A nanobody against glyoxalase, one side chain at a time

The glyoxalase surface covered by this nanobody is a patchwork of loops, short helical stretches and strands, with hydrophobic side chains lying among polar and acidic ones. All three of the nanobody's binding loops, CDR1, CDR2 and CDR3, reached it in the starting model.

Target sequence: MKLTSEQVKQTVNQLGAQVLPDEHPAMPQLNSMFGEHTFFVDEMGLKVLEPTASPGADRQSGEVVSLADWGDSDLTRLMAHEPEPTGVIVVFEHVRH

Starting binder: QVQLVESGGGLVQAGGSLRLSCAASGSFLLIVIMGWYRQAPGKQRELVAVIKLFGSTKYADSVEGRSTISSDNAKNTVYLQLSSLKPEDTAVYYCNAKLLGETDISSTDDYWGQGTQVTVSS

Computed backbone of the complex, before any changes:
């Protein structure tokens, strides 16, 4: 799913990931392949958040879905695979601004 | 166009300490690893320390226990603190950064600094 700036911040804080900026040259291809998403890179690989399967689902939480894994410990290559739910849930806290 | 700028090298007495800095600049910097390598005359370039900008670190055995690698992600900058310096630490120290590929995200690209000389005298 596409995340708000606040959701991105909370996701980065909870996962220790880097977000791909919306202007990144690869974003058109990624969105074409996987639909409109906010993409993250962490030590395990390329990831997105998808809505949880809860009845009446809102944007209060997302499940981490893996799209590619690093092929080595030196992070030289991402190895794409079929989308794989990780079971890791990111819960967005309400923040009054 | 990614550039790495190293600083902090120089001449130091044995037993002393040194802090190396490396700042990355450019567009769309998606750095996944930064680190330091060194090359002494007549030797192959060797790992000193790396930090994955997701948290984990790795050190060469020769510097473990007397070195600390850290990062300031807001500045795309990595630091190497070396202490208890020995004459065998004399080398050119190179910054390395691995970035997610700009046009092919399935691979990373390596960038290297020009190197900074560290000389440890007895």
């Amino acid at each position: 799913m596409k995340l708000t700036s606040e959701q991105v911040k909370q996701t980065v804080n909870q996962l220790g990931a880097q977000v791909l900026p919306d202007e990144h040259p690869a974003m058109p291809q990624l969105n074409s392949m996987f639909g409109e998403h906010t993409f993250f890179v962490d030590e395990m690989g390329l990831k997105v958040l998808e809505p949880t399967a809860s009845p009446g689902a809102d944007r209060q939480s997302g499940e981490v879905v893996s799209l590619a894994d690093w092929g080595d410990s030196d992070l030289t290559r991402l190895m794409a695979h079929e989308p794989e739910p990780t079971g890791v849930i990111v819960v967005f806290e309400h923040v009054r601004h | 166009q990614v550039q790495l700028v190293e600083s902090g090298g120089g001449l130091v007495q044995a037993g002393g300490s040194l802090r190396l800095s490396c700042a990355a600049s450019g567009s769309f910097l998606l750095i996944v690893i930064m680190g330091w390598y060194r090359q002494a005359p007549g030797k192959q370039r060797e790992l000193v320390a790396v930090i994955k900008l997701f948290g984990s670190t790795k050190y060469a055995d020769s510097v473990e226990g007397r070195s600390t690698i850290s990062s300031d992600n807001a500045k795309n900058t990595v630091y190497l603190q070396l202490s208890s310096l020995k004459p065998e630490d004399t080398a050119v120290y190179y910054c390395n950064a691995k970035l997610l590929g700009e046009t092919d995200i399935s691979s990373t690209d390596d960038y290297w600094g020009q190197g900074t000389q560290v000389t440890v005298s007895s």

The structures were computed, and every effect came from comparing predictions, with nothing measured. Each design made one replacement in the template, meaning the best binder so far. Residues are numbered sequentially along each chain, not by an antibody scheme.

Design 1. The replacement p.Leu30Arg changed a CDR1 leucine that rested against target Gln18 and Leu20. The variant looked like a far worse binder than the template in the prediction. It could not be placed reliably on the target, so its contacts were unknown. A charged side chain probably suited the neighborhood of Leu20 poorly.

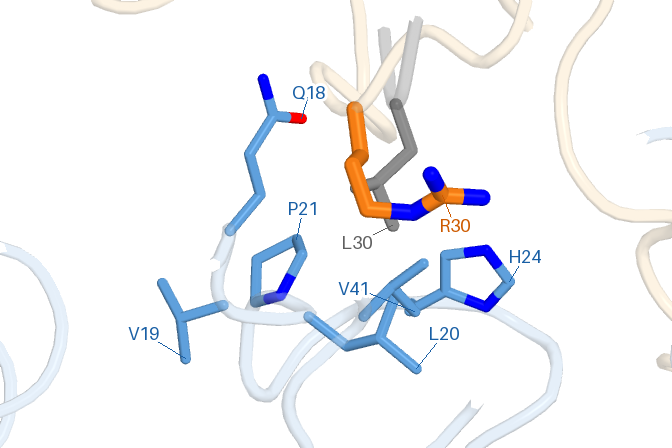
Binder p.Leu30Arg near target Gln18, Leu20, Pro21 and Val41, with the old side chain in gray, the new one in orange and target residues in blue. Throughout, dashed lines are the polar contacts of just the one model drawn; the description keeps to bonds found in a majority of the models.

Design 2. In CDR3, p.Gly101Tyr put a large ring where glycine had only grazed target His24. Taken on its own, it appeared to disfavor predicted binding heavily, and no dependable pose emerged. So faint a contact did not explain the loss. The loop may have needed glycine's flexibility or small size.

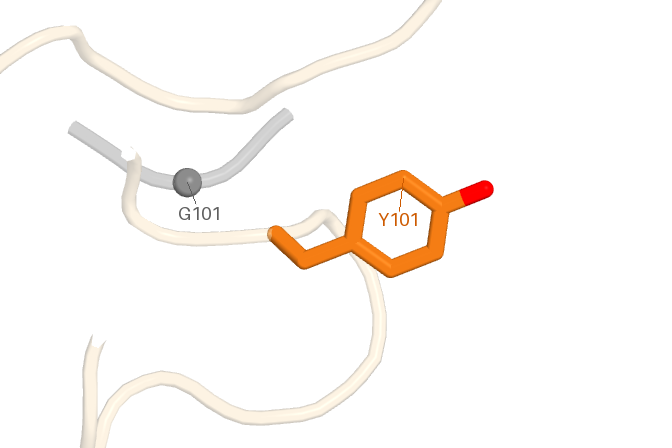
Binder p.Gly101Tyr, with no target residue close enough to be drawn.

Design 3. The replacement p.Phe54Thr removed a CDR2 ring that lay against target Gln18, Val41, Asp42 and Glu43. Introduced into the template, it produced a loss in predicted binding. The binder's position became uncertain, plausibly because a short threonine could not cover the same area.

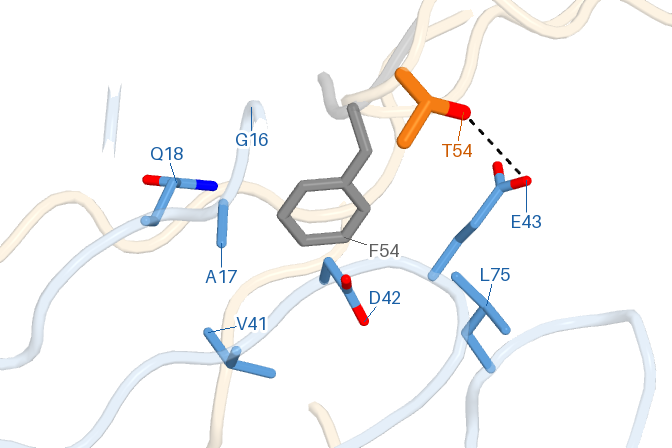
Binder p.Phe54Thr beside target Gln18, Val41, Asp42 and Glu43.

Design 4. With p.Leu30Phe, an aromatic ring took the place of the CDR1 leucine touching target Gln18 and Leu20. The variant was expected to surpass the template in binding, and it became the new template. Phe30 kept both contacts and added target Pro21 and Val41, while binder Leu53 settled against Gln18. Together with the arginine result, this suggested a site that preferred a broad nonpolar side chain.

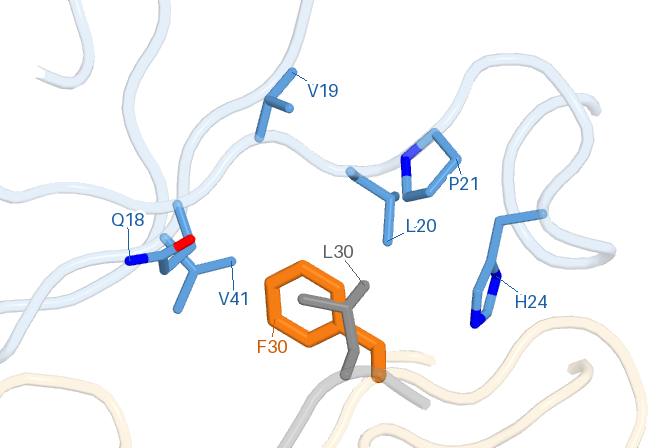
Binder p.Leu30Phe among target Gln18, Leu20, Pro21 and Val41.

Design 5. At the base of CDR3, p.Lys98Ile replaced a lysine in only marginal contact with target Asp74, Leu75 and Thr76. The complex was predicted to be much less stable, and the model found no convincing arrangement. Those light contacts offered little explanation. Lysine may have supported the loop's shape, or its positive charge may have complemented Asp74 from a distance.

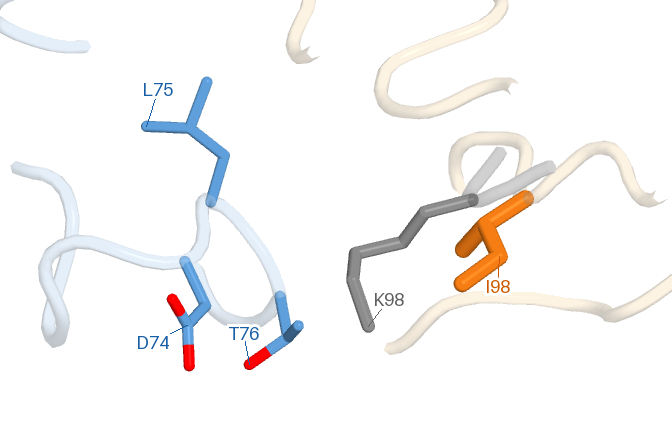
Binder p.Lys98Ile near target Asp74, Leu75 and Thr76.

Design 6. The replacement p.Lys52Val shortened a CDR2 side chain that formed a salt bridge with target Glu43, hydrogen-bonded to the backbone of Ser73 and leaned on Leu75. The modelled variant engaged the target less strongly than the template did. Valine touched Glu43 and Leu75 but made neither polar bond, which was the likely cost. Elsewhere, binder Ile31 gained a backbone hydrogen bond to target Gln18, and binder Leu53 lost its packing there.

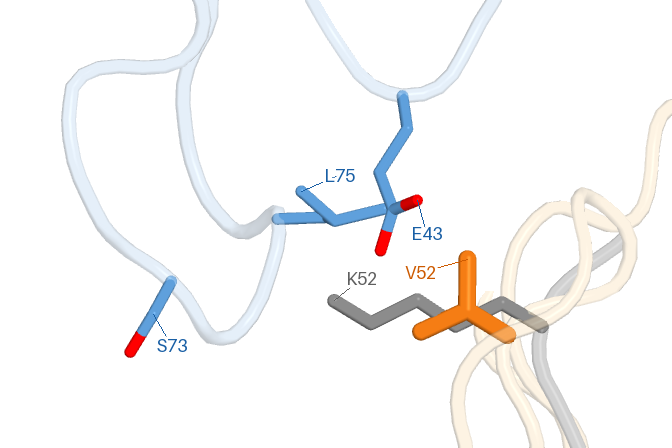
Binder p.Lys52Val with target Glu43, Ser73 and Leu75.

Design 7. In CDR3, p.Ile105Phe enlarged a residue that sat against Ala26 and Leu30 of a target helix. The variant looked like a better binder than the template in the prediction and was carried forward. Phe105 contacted target Gln29, Leu30, Met33, Phe34, Leu46 and Leu78, and its backbone hydrogen-bonded to Gln29. Binder Leu100 also packed against target Leu20. The ring seemed to fill a hydrophobic pocket that isoleucine had only begun to enter.

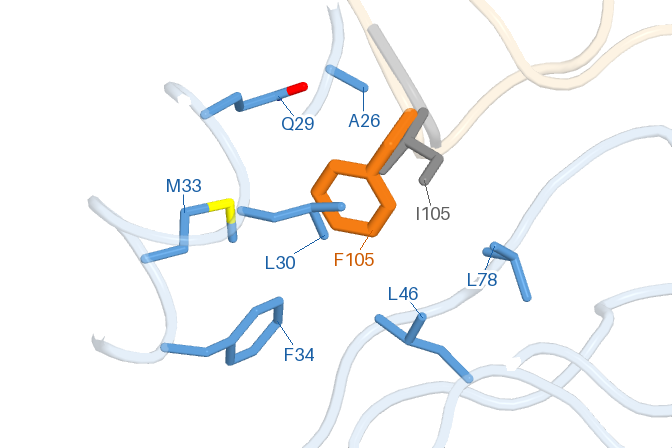
Binder p.Ile105Phe among target Ala26, Gln29, Leu30, Met33, Phe34, Leu46 and Leu78.

Design 8. Next door, p.Ser106Lys changed a residue joined to target Leu78 by a hydrogen bond between their backbones. Taken on its own, it appeared neutral for predicted binding, and the template stayed. The bond survived, and binder Asp104 picked up a hydrogen bond to target Gln29. Since position 106 held on through its main chain, the side chain probably mattered little.

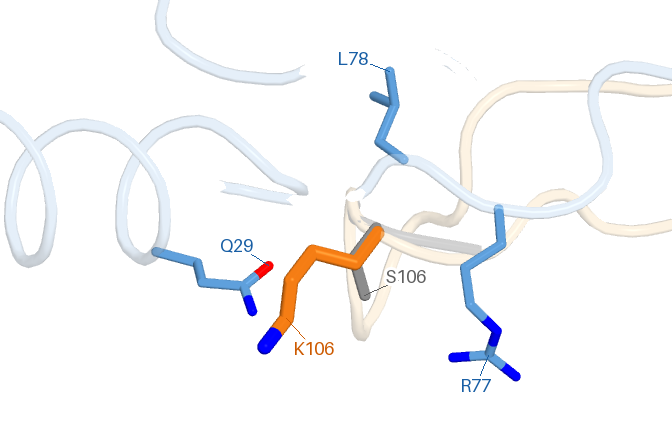
Binder p.Ser106Lys near target Gln29, Arg77 and Leu78.

Design 9. The replacement p.Phe105Ser put a small polar residue in place of the ring contacting target Gln29, Leu30, Met33, Phe34, Leu46 and Leu78. It produced a large loss in computed binding, with no trustworthy pose to inspect. Serine presumably left the pocket empty.

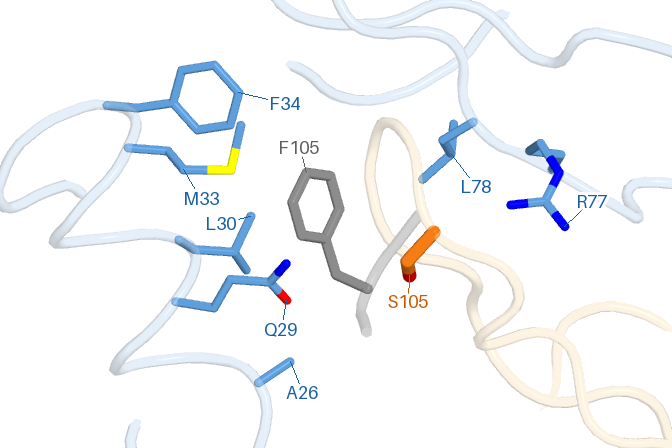
Binder p.Phe105Ser, laid onto the earlier design's pose, near target Gln29, Leu30, Met33, Phe34 and Leu78.

Design 10. With p.Phe105Leu, the ring in that same pocket gave way to a branched hydrophobic side chain. The variant was expected to fall far short of the template in binding. Leu105 touched target Ala26, Leu30 and Leu78, forming a backbone hydrogen bond with the last, but missed Met33, Phe34 and Leu46. Binder Val32, Ile33 and Ser56 also lost contacts, although binder Lys52 gained a salt bridge to target Asp74. Hydrophobicity alone seemed insufficient without the ring's reach and shape.

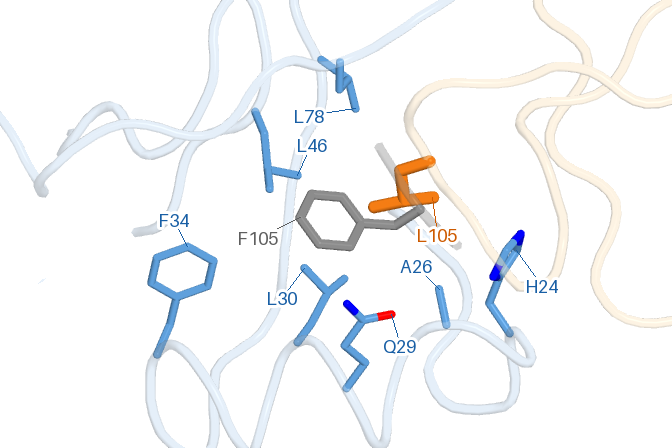
Binder p.Phe105Leu among target Ala26, Leu30, Phe34, Leu46 and Leu78.

Design 11. In CDR2, p.Gly55Arg added a long side chain at a position with no consistent target contact. The complex was predicted to be more stable, and this variant became the template. Arg55 hydrogen-bonded to the backbones of target Leu15 and Gly16 and lay against Gly16. Its neighbors rearranged: binder Phe54 left target Val41, Asp42 and Glu43, while binder Leu53 met Val41, Lys52 packed against Glu43, and Phe30 reached Val19. Arginine's ability to donate hydrogen bonds to distant backbone carbonyls probably helped, though the repacking may have contributed too.

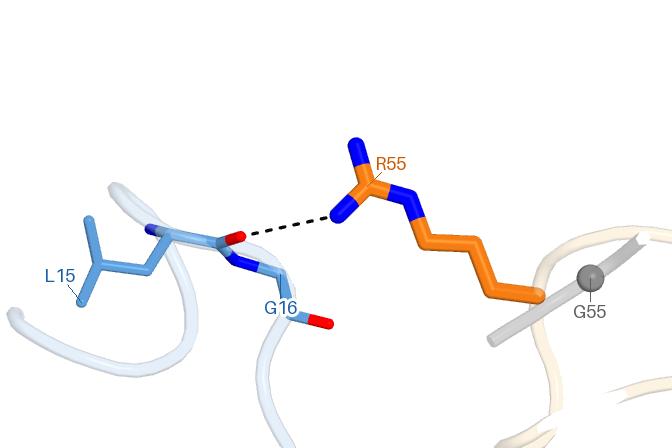
Binder p.Gly55Arg beside target Leu15 and Gly16.

Design 12. The replacement p.Leu53Phe enlarged a CDR2 residue that now touched target Gln18, Val41, Asp42 and Glu43, with a backbone hydrogen bond to Gln18. The modelled variant engaged the target about as strongly as the template did and was not kept. The ring extended to target Trp70 and Leu75, and binder Ser106 packed against target Leu78. However, the Gln18 hydrogen bond disappeared, as did one between the backbones of binder Glu102 and target Ala26. Gains and losses may have cancelled.

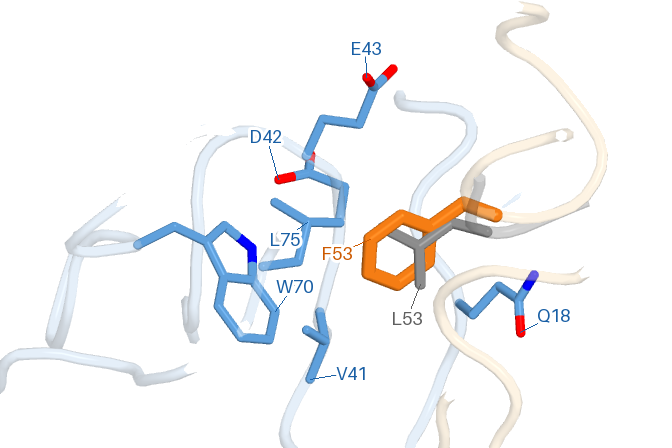
Binder p.Leu53Phe among target Gln18, Val41, Asp42, Glu43, Trp70 and Leu75.

Design 13. In CDR1, p.Ile33Arg placed a positive charge where isoleucine had contacted target Asp74 and Leu75. The variant looked like neither a better nor a worse binder in the prediction, so isoleucine stayed. Arg33 formed a salt bridge with Asp74 but let go of Leu75, apparently an even trade. Binder Phe30 regained target Pro21, and binder Lys52 recovered its salt bridge to target Glu43.

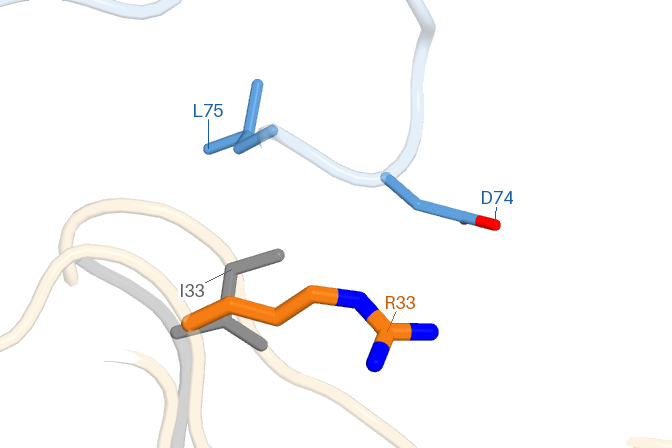
Binder p.Ile33Arg beside target Asp74 and Leu75.

Design 14. The replacement p.Asp104Gln removed the charge from a CDR3 residue that just brushed target Gln29. Taken on its own, it appeared to leave predicted binding about the same and was not adopted. Glutamine made equally faint contact, suggesting that the charge contributed little. Binder Phe28 slipped off target His24 and Pro25 without evident cost.

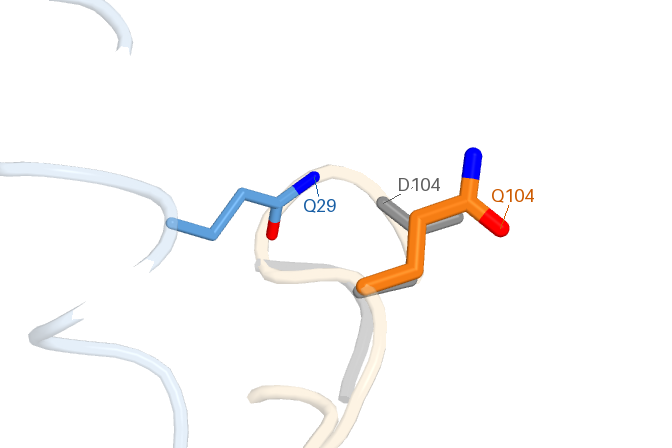
Binder p.Asp104Gln near target Gln29.

Design 15. With p.Leu100Ser, a small hydroxyl-bearing residue replaced the CDR3 leucine resting on target Leu20. This produced a large loss in predicted binding and left the pose unresolved. Leu100 may have sealed the hydrophobic patch it shared with binder Phe30, or helped hold CDR3 in shape.

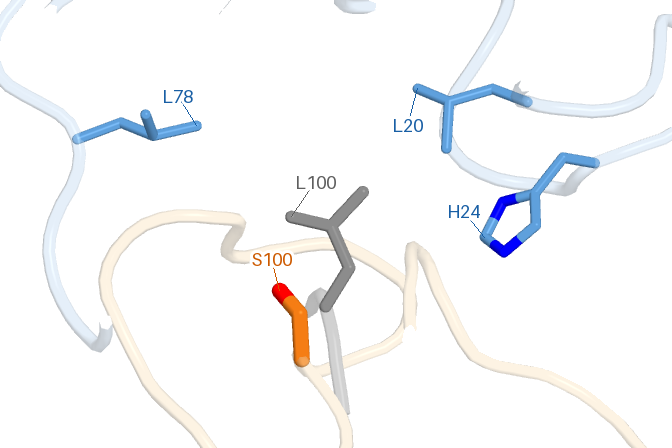
Binder p.Leu100Ser near target Leu20, His24 and Leu78.

Design 16. The replacement p.Asp104Gly removed the side chain from the CDR3 position skimming target Gln29. The variant was expected to roughly equal the template in binding, and aspartate remained. Glycine lay loosely by target Ala26 and Gln29, and binder Leu100 gained target His24. Binder Phe28 lost His24 and Pro25, and binder Glu102 lost its backbone bond to Ala26. As with glutamine, the result suggested that the side chain at 104 did little work.

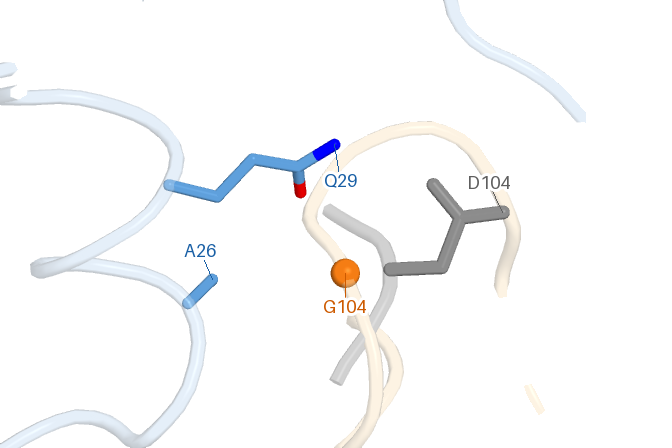
Binder p.Asp104Gly near target Ala26 and Gln29.

Design 17. In CDR1, p.Phe28Leu replaced a ring lying across target Glu23, His24 and Pro25. The complex was predicted to be about equally stable, and the template was retained. Leucine kept only Glu23, and the bond between binder Glu102 and target Ala26 was again absent. The ring's wider contact seemed dispensable, in line with both replacements at 104.

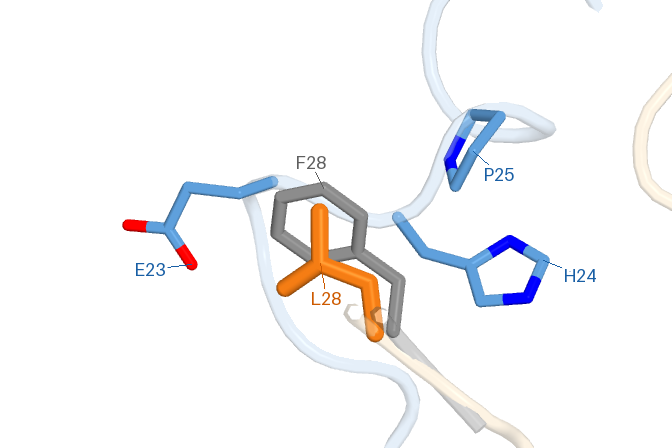
Binder p.Phe28Leu beside target Glu23, His24 and Pro25.

The best binder overall was design 11, carrying p.Leu30Phe + p.Ile105Phe + p.Gly55Arg. It was predicted to bind far better than the starting nanobody, and its interface was modelled with confidence.

Final binder: QVQLVESGGGLVQAGGSLRLSCAASGSFLFIVIMGWYRQAPGKQRELVAVIKLFRSTKYADSVEGRSTISSDNAKNTVYLQLSSLKPEDTAVYYCNAKLLGETDFSSTDDYWGQGTQVTVSS

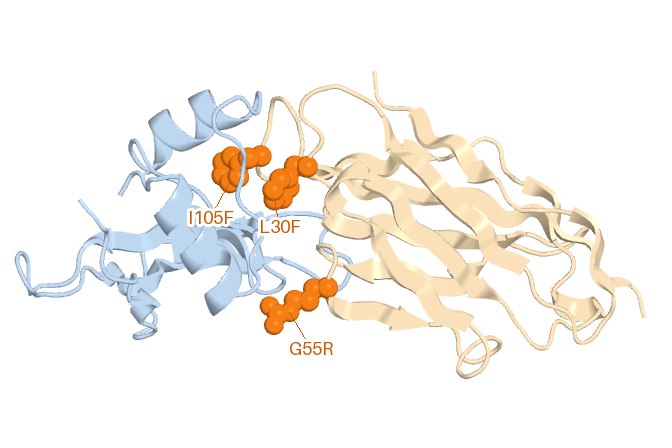
The final complex, with the target in pale blue, the binder in pale orange and the side chains that differ from the start as orange spheres.

For this target, the predictions favored filling two hydrophobic areas. The pocket lined by target Leu30, Met33, Phe34, Leu46 and Leu78 preferred phenylalanine at binder position 105 over isoleucine, leucine or serine. The patch around target Leu20 favored phenylalanine at binder position 30 and leucine at 100.

In CDR2, the predictions favored long, basic side chains that could reach the target's backbone: lysine at 52 for Ser73, close to acidic Glu43, and arginine at 55 for Leu15 and Gly16. Binder Val32 and Thr108 also sat against the target's Trp70 to Thr76 stretch, but their importance went untested.

Binder positions 28, 33, 53, 104 and 106 accepted the alternatives tried without predicted gain, even when new contacts formed. The changes to avoid were a charge at 30, a small polar residue at 100 or 105, and threonine at 54, though that was tested only before Arg55 arrived. The predictions also favored keeping Lys98 and Gly101, a reminder that a residue with little target contact may still be costly to replace.